# Mutating a nanobody against a Pseudomonas DUF2790 domain-containing protein

The target was a DUF2790 domain-containing protein from Pseudomonas.

Target sequence: MKTLKAILAISMFTVSSFAMSAGFDKDPGRLIEENQRAMEAYAAELGKPAPKVEKYRYGMELDVVKVISVTRKAKVCGVVPARMTFLDSKGELQTVEYQTVGGGCPRG

Starting nanobody, numbered sequentially rather than by an antibody scheme: EVQLVESGGGLVQAGESLRLSCAASGSLEDATQVGWYRQPPGKQREGVAAIIPEDIEVYAESVKGRFAISKANAKNTVYLQMNSLRPEDTAVYYCKVQRRGRSYWGQGTQVTVSS

This is the structural model for those sequences.
């Protein structure tokens, strides 16, 4: 009986570009994640739960006894998220997230 | 106990600038917030700008890029520089200081912007 010749079909894969360009100072989301991991580790060293994150709202009262950490400014021109982690008067860790201008704007 | 006195308000034309000052009777170095609020005619008081710990400046969207808050701890004074004023910026402007869990308010200063 005859042998079947396979016809080679060239498969074209869709190229999925996953190039995540990692200038750490230029990625505000990574700066937030870095800060979150650092504050989780800090809380664990103290035997405390990770700080709750709350968005800053006008009229919000801040019970800040001591500032522990502030995120570094992303080198991006535009509005970026940032976080401040602090101890409150009950000795609990809290984090507030706010919007700021990144450090990448030319001429100020 | 902190007493606050605002000054610098007045009547100006649209597009002009004003600088508000808020003199505090005590130190602002341990304040957890210092800021400016305003009450437009017939409206509720709204936040304008604040300095929170680490000298972080926050602004209402309606004033971002036009207003600048600052403080001079050596003078126990908070400032609001208001540029490119619009008629909708007309309001009584109030200084607020939060310190050790207590909030203190000034008496307010009138800002009126005519077209």
């Amino acid at each position: 009986m005859k042998t079947l010749k396979a016809i080679l079909a060239i498969s074209m894969f869709t190229v999925s570009s996953f190039a995540m360009s990692a200038g750490f100072d230029k990625d505000p989301g990574r700066l937030i994640e870095e800060n979150q991991r650092a504050m989780e580790a800090y809380a664990a060293e103290l035997g405390k739960p990770a700080p709750k994150v709350e968005k800053y709202r006008y009229g919000m009262e801040l019970d800040v006894v001591k500032v522990i950490s502030v995120t570094r400014k992303a080198k991006v021109c535009g509005v970026v998220p940032a976080r401040m982690t602090f101890l409150d008067s009950k000795g609990e860790l809290q984090t507030v997230e706010y919007q700021t201008v990144g450090g990448g704007c030319p001429r100020g | 106990e902190v007493q606050l006195v605002e000054s610098g308000g007045g009547l100006v034309q649209a597009g002009e600038s004003l600088r508000l000052s808020c003199a505090a009777s005590g130190s602002l170095e341990d304040a957890t917030q210092v800021g400016w609020y305003r009450q437009p005619p017939g409206k509720q008081r709204e936040g304008v700008a604040a300095i929170i710990p680490e000298d972080i400046e926050v602004y209402a969207e309606s004033v971002k890029g036009r207003f600048a808050i600052s403080k001079a701890n050596a003078k126990n004074t908070v400032y609001l520089q208001m540029n490119s004023l619009r008629p909708e910026d007309t309001a009584v402007y109030y200084c607020k200081v939060q310190r050790r869990g207590r909030s203190y308010w000034g008496q307010g200063t009138q800002v009126t912007v005519s077209s």

All structures and binding outcomes were computed from models of the complex, and none was measured.

## P53R/V58I

The P53R/V58I mutant showed no gain and no loss in predicted binding. In the binder's CDR2, P53 had rested against target V64 and M84, whereas arginine lay against V67. I58 kept the valine's contacts with target Y56 and Y98. The pose shifted, with binder I52 moving from target L62 to V64 and binder Q33 replacing Q98 as the hydrogen-bond partner of the L62 backbone. These exchanges appeared to balance out, and the starting design remained the parent.

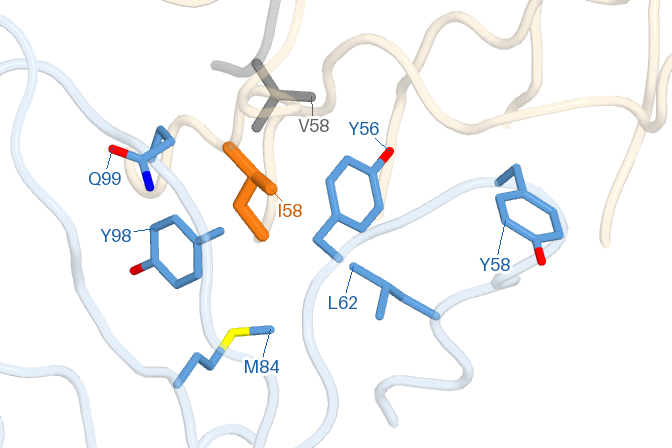
V58I, with the old side chain in gray, the new one in orange and target residues, including Y56, Y58 and Y98, in blue. Only one of the repeated predictions is pictured each time, with dashes for its possible hydrogen bonds; the text counts only contacts that most of the models share.

## I52V

Scored I52V. Verdict: a predicted loss. In the parent, this CDR2 isoleucine sat against target Y56 and L62. The mutant could not be placed reliably on the target, so there were no new contacts to compare. Valine is one carbon smaller and may have fallen short of that hydrophobic surface. I52 was retained.

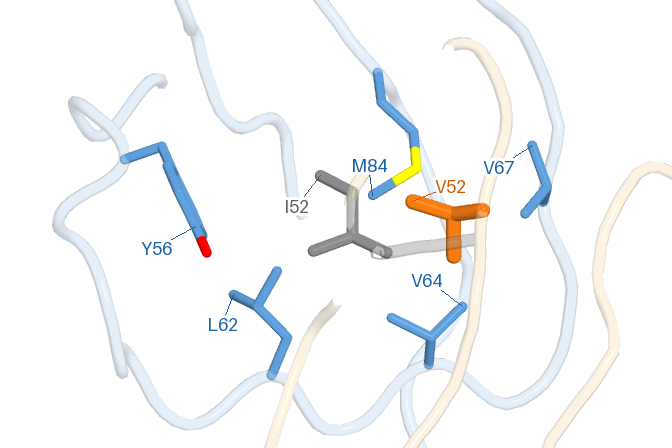
I52V with target Y56, L62, V64, V67 and M84.

## T32K

Following T32K, the target was predicted to be bound about as well as by the parent. The CDR1 threonine had packed against target V64, while lysine hydrogen-bonded to that residue's backbone instead. Trading packing for a polar contact seemed to bring no net benefit, and the mutation was not carried forward.

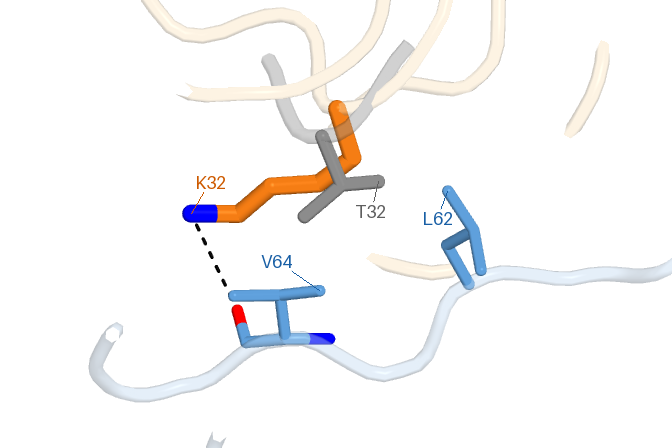
T32K with target L62 and V64.

## I52Y

The I52Y mutant was dropped, as it was predicted to bind the target far worse. The isoleucine's fit against target Y56 and L62 gave way to a complex too uncertain to interpret. With both a smaller residue and a bulky aromatic one faring poorly, this CDR2 site appeared to need something close to isoleucine in size and shape.

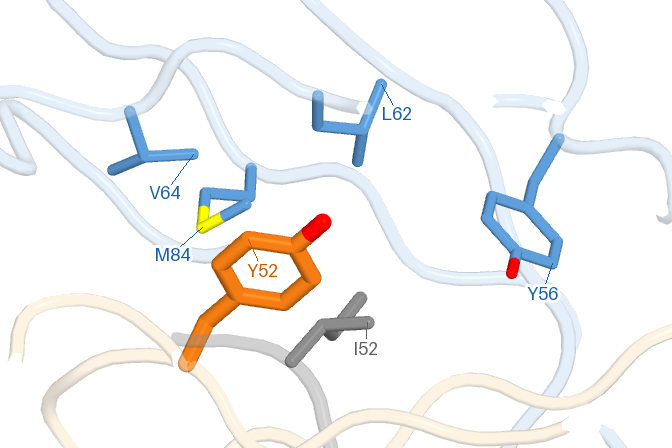
I52Y with target Y56, L62, V64 and M84.

## E54L

Scored E54L. Verdict: neutral for predicted binding. The CDR2 glutamate had touched target V67 and V70. Leucine reached only V67, although binder T32 picked up a contact with target L62. The negative charge therefore looked dispensable, but a hydrophobic replacement offered no advantage, even beside the valines. The parent kept E54.

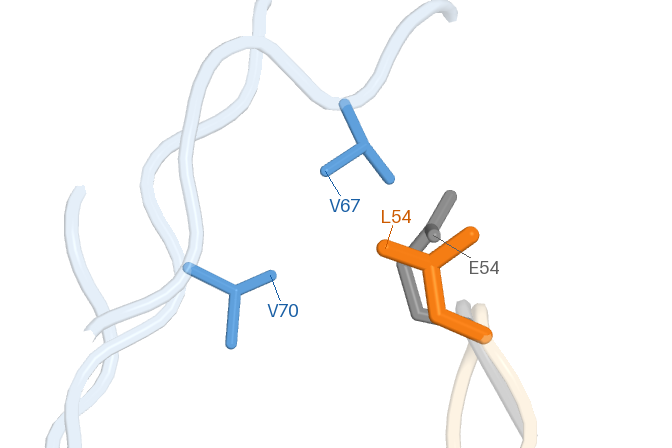
E54L with target V67 and V70.

## A50L

Following A50L, the target was expected to be bound far worse than by the parent. Alanine at this CDR2 position had only grazed target Y56, and the leucine mutant yielded no trustworthy binding geometry. Any space beside the alanine may have been too small for leucine's longer, forked side chain. The mutation was discarded.

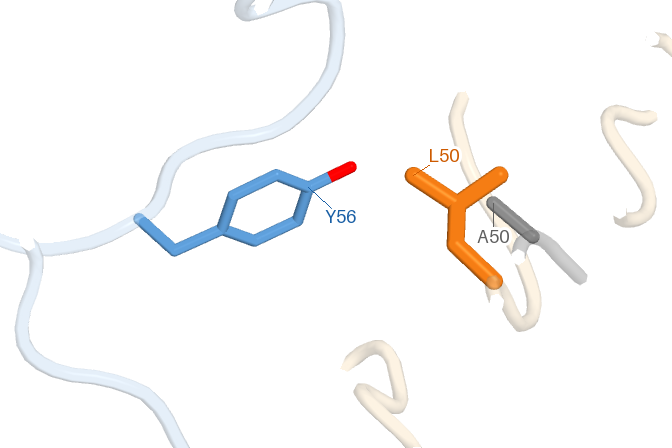
A50L with target Y56.

## Q98Y

The Q98Y mutant was dropped for worse predicted binding. In CDR3, the glutamine had lain against target E61 and hydrogen-bonded to it and to the L62 backbone. The model gave no dependable placement for the mutant. A rigid aromatic ring was probably a poor substitute for a flexible amide at this polar site.

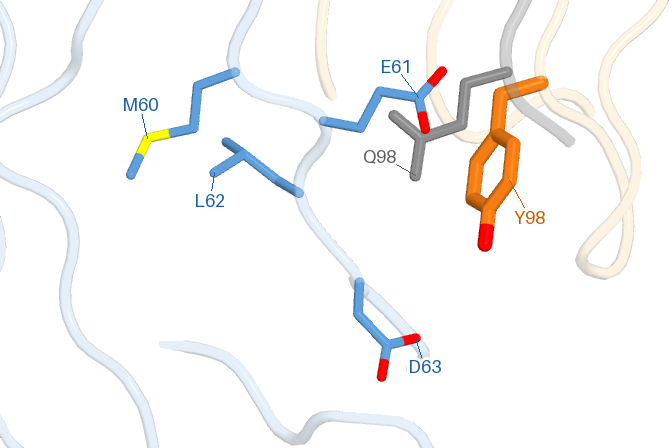
Q98Y with target M60, E61, L62 and D63.

## A50V

Scored A50V. Verdict: a predicted gain. Where alanine had scarcely reached target Y56, valine packed against target Y58, and binder T32 also gained contact with target L62. Taken with A50L, this suggested a small hydrophobic space that alanine underfilled and leucine overfilled. The A50V mutant became the parent.

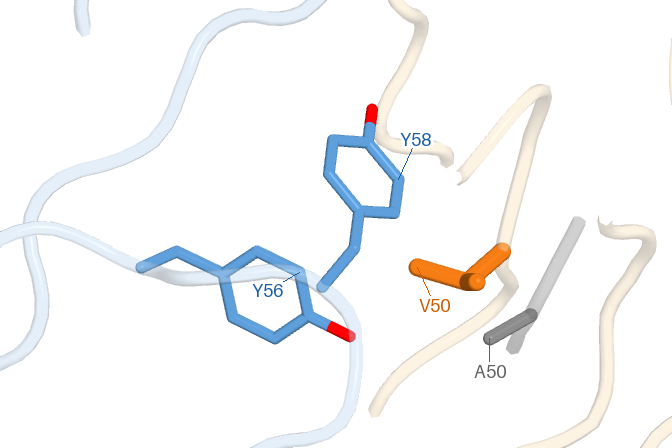
A50V with target Y56 and Y58.

## Y59S

Following Y59S, the target was predicted to be bound better than by the parent. The CDR2 tyrosine had made a backbone hydrogen bond to target Y58 and leaned on target V101. Serine preserved the bond but gave up the packing, and binder Q98 lost its hydrogen bond to target E61. These losses did not explain the improvement, though they suggested that the ring was unnecessary. Y59S joined A50V in the parent.

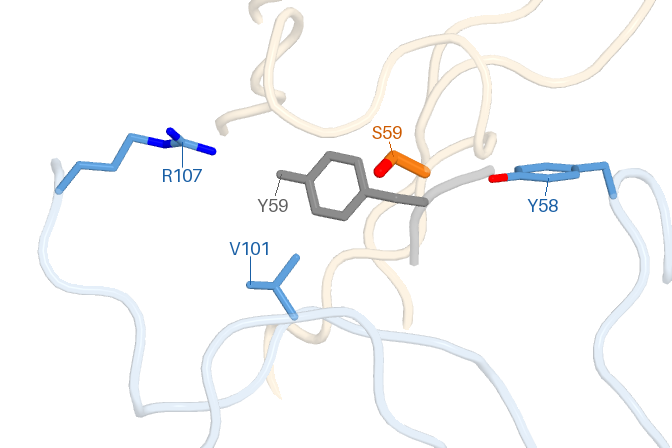
Y59S with target Y58, V101 and R107.

## I56V

The I56V mutant was dropped, with far worse modelled binding. In CDR2, the isoleucine had spanned target V70 and Y98, and with valine no convincing arrangement of the complex emerged. As at binder position 52, removing a single carbon was costly, perhaps because the full side chain was needed to reach across the hydrophobic face of the target's strands.

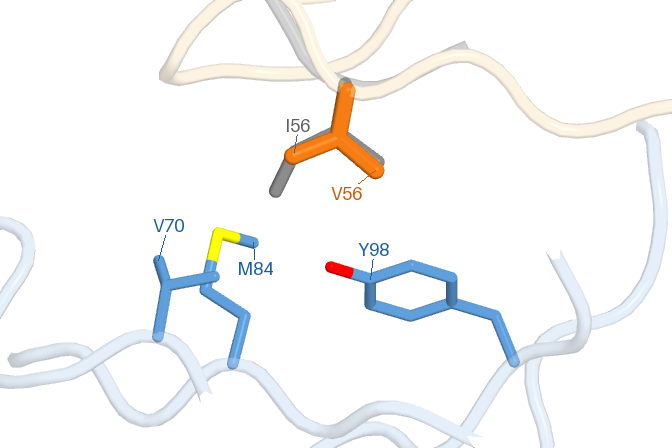
I56V with target V70, M84 and Y98.

## T32R/P53V

Scored T32R/P53V. Verdict: a gain in predicted binding. In this parent, T32 in CDR1 had only brushed target L62 and V64. Arginine both packed against V64 and hydrogen-bonded to its backbone, a combination suited to a long aliphatic stem with a polar tip. In CDR2, V53 kept the proline's contact with target V64 but not M84.

Neighboring contacts were redistributed. Binder I52 gained target M84 and lost Y98, binder I56 took over target V67 from E54, and binder V58 reached target Y58, while V50 lost target Y56. Neither mutation was tried alone, so the credit belonged to the pair, and both entered the parent.

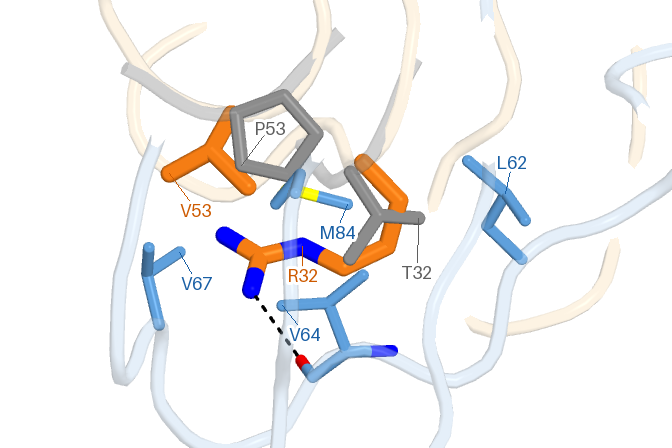
T32R/P53V with target L62, V64, V67 and M84.

## Q33E

Following Q33E, the target was expected to be bound about as well as by the parent. The CDR1 glutamine had hydrogen-bonded to target Y56 and the M60 backbone while packing against Y56 and L62. Glutamate made only glancing contact with Y56 and G59. Binder I52 also lost target L62 and M84, and I56 lost V67.

In return, binder R32 bonded to the target's L62 backbone, V53 reached M84 and E54 regained V67. Those gains may have offset the losses. The parent kept Q33.

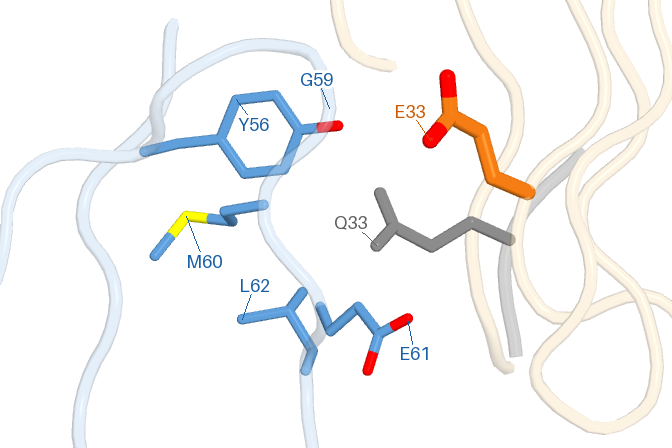
Q33E with target Y56, G59, M60, E61 and L62.

## Q98W

The Q98W mutant was dropped, as its computed binding was far worse. Tryptophan still packed against target E61 and even hydrogen-bonded to it, but the glutamine's bond to the L62 backbone disappeared. Binder Q33 lost its bond to target Y56 and its contact with L62, and Y37 in the binder's framework lost its bond to the target's G59 backbone. Together with Q98Y, this suggested that a large ring at this CDR3 position disturbed the surrounding polar contacts.

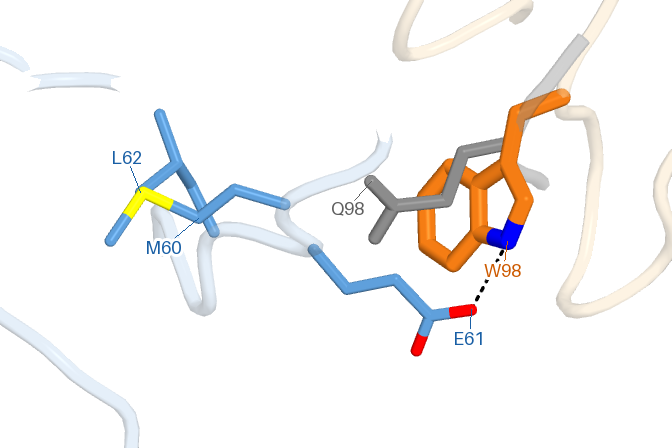
Q98W with target M60, E61 and L62.

## S103H

Scored S103H. Verdict: a large predicted loss. This CDR3 serine had made only marginal contact with target E61 in the parent, and the histidine mutant had no reliable bound model. Losing so slight a contact seemed unlikely to account for the result. More plausibly, there was too little room for an imidazole ring beside the target loop. S103 stayed.

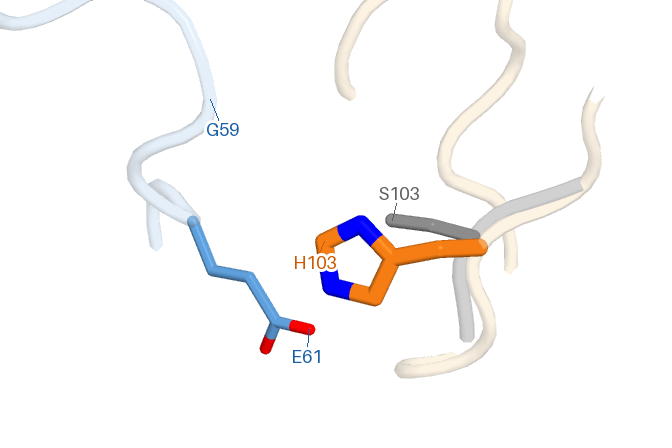
S103H, laid onto the parent's pose, with target G59 and E61.

## E54R

Following E54R, the target was predicted to be bound far worse than by the parent. By this stage the CDR2 glutamate had no persistent contact with the target. Arginine settled against target V67, while binder I56 lost that contact and binder Q33 and I52 both lost target L62. Since leucine had been tolerated here in an earlier parent, arginine's length or positive charge was a likelier cause than removal of the acid. The mutation was discarded.

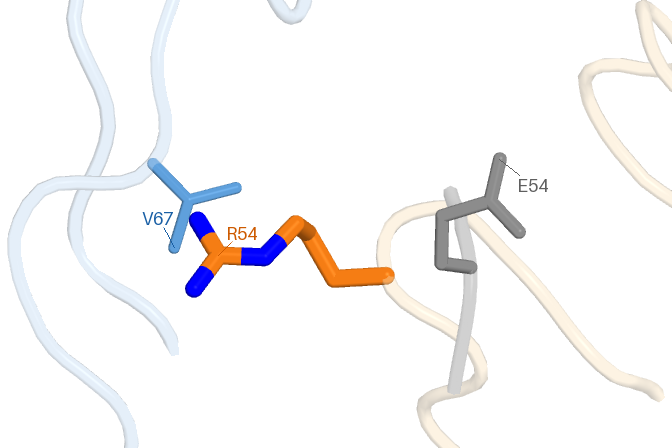
E54R with target V67.

## E54R/R99I

The E54R/R99I mutant was dropped for far worse predicted binding. Neither position 54 in CDR2 nor position 99 in CDR3 engaged the target consistently, before or after mutation. Even so, binder I56 again lost target V67, and binder S59 lost target T100. E54R alone had been enough for a large loss, and removing a positive charge elsewhere did not rescue it. The effect of R99I by itself remained unknown.

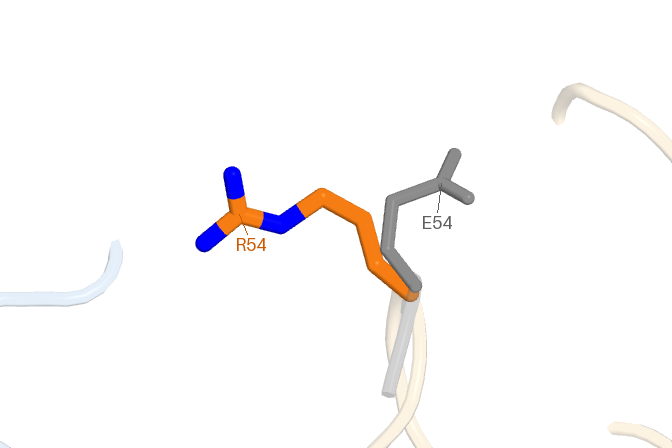
E54R in the double mutant, with no target residue near enough to be drawn.

## The resulting design

The best design was T32R/A50V/P53V/Y59S. It was predicted to bind far better than the starting nanobody, and its interface was modelled with confidence.

Final sequence: EVQLVESGGGLVQAGESLRLSCAASGSLEDARQVGWYRQPPGKQREGVAVIIVEDIEVSAESVKGRFAISKANAKNTVYLQMNSLRPEDTAVYYCKVQRRGRSYWGQGTQVTVSS

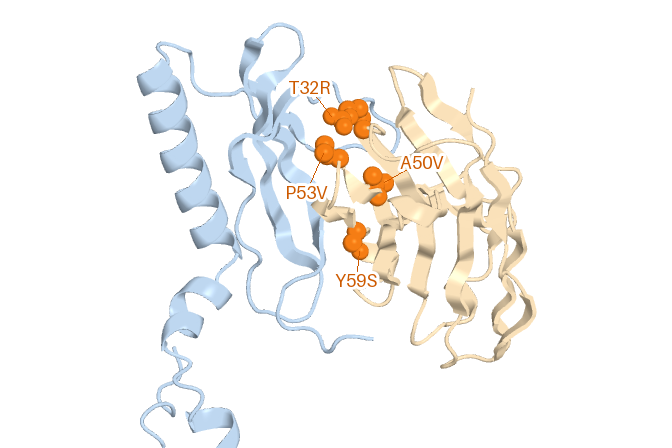
The whole final complex, with the target in pale blue, the binder in pale orange and the side chains that differ from the start as orange spheres.

## What the predictions favored

The predictions favored closely sized aliphatic side chains in CDR2. Binder I52 covered target Y56, L62 and M84, while I56 covered V67, V70, M84 and Y98. Valine suited binder position 50, against target Y58, and binder V58 lay among target Y56, Y58 and Y98. The binder's R32 and V53, favored as a pair, met at target V64.

Polar contacts surrounded this core. Binder Q33, Y37 and Q98 hydrogen-bonded along the target loop from Y56 to L62, with glutamine preferred at 98 and glutamate tolerated at 33. Binder E57 formed a salt bridge with target K73, and the backbones of binder E57, S59 and A60 bonded to target T100, Q99 and Y58, respectively. Positions 37, 57 and 60 were never varied, so their preferences remained untested. Serine was favored over the ring-bearing alternatives at binder positions 59 and 103.

The changes to avoid, according to the models, were shortening I52 or I56 to valine, placing aromatic rings at 52, 98 or 103, enlarging position 50 to leucine, and introducing arginine at 54.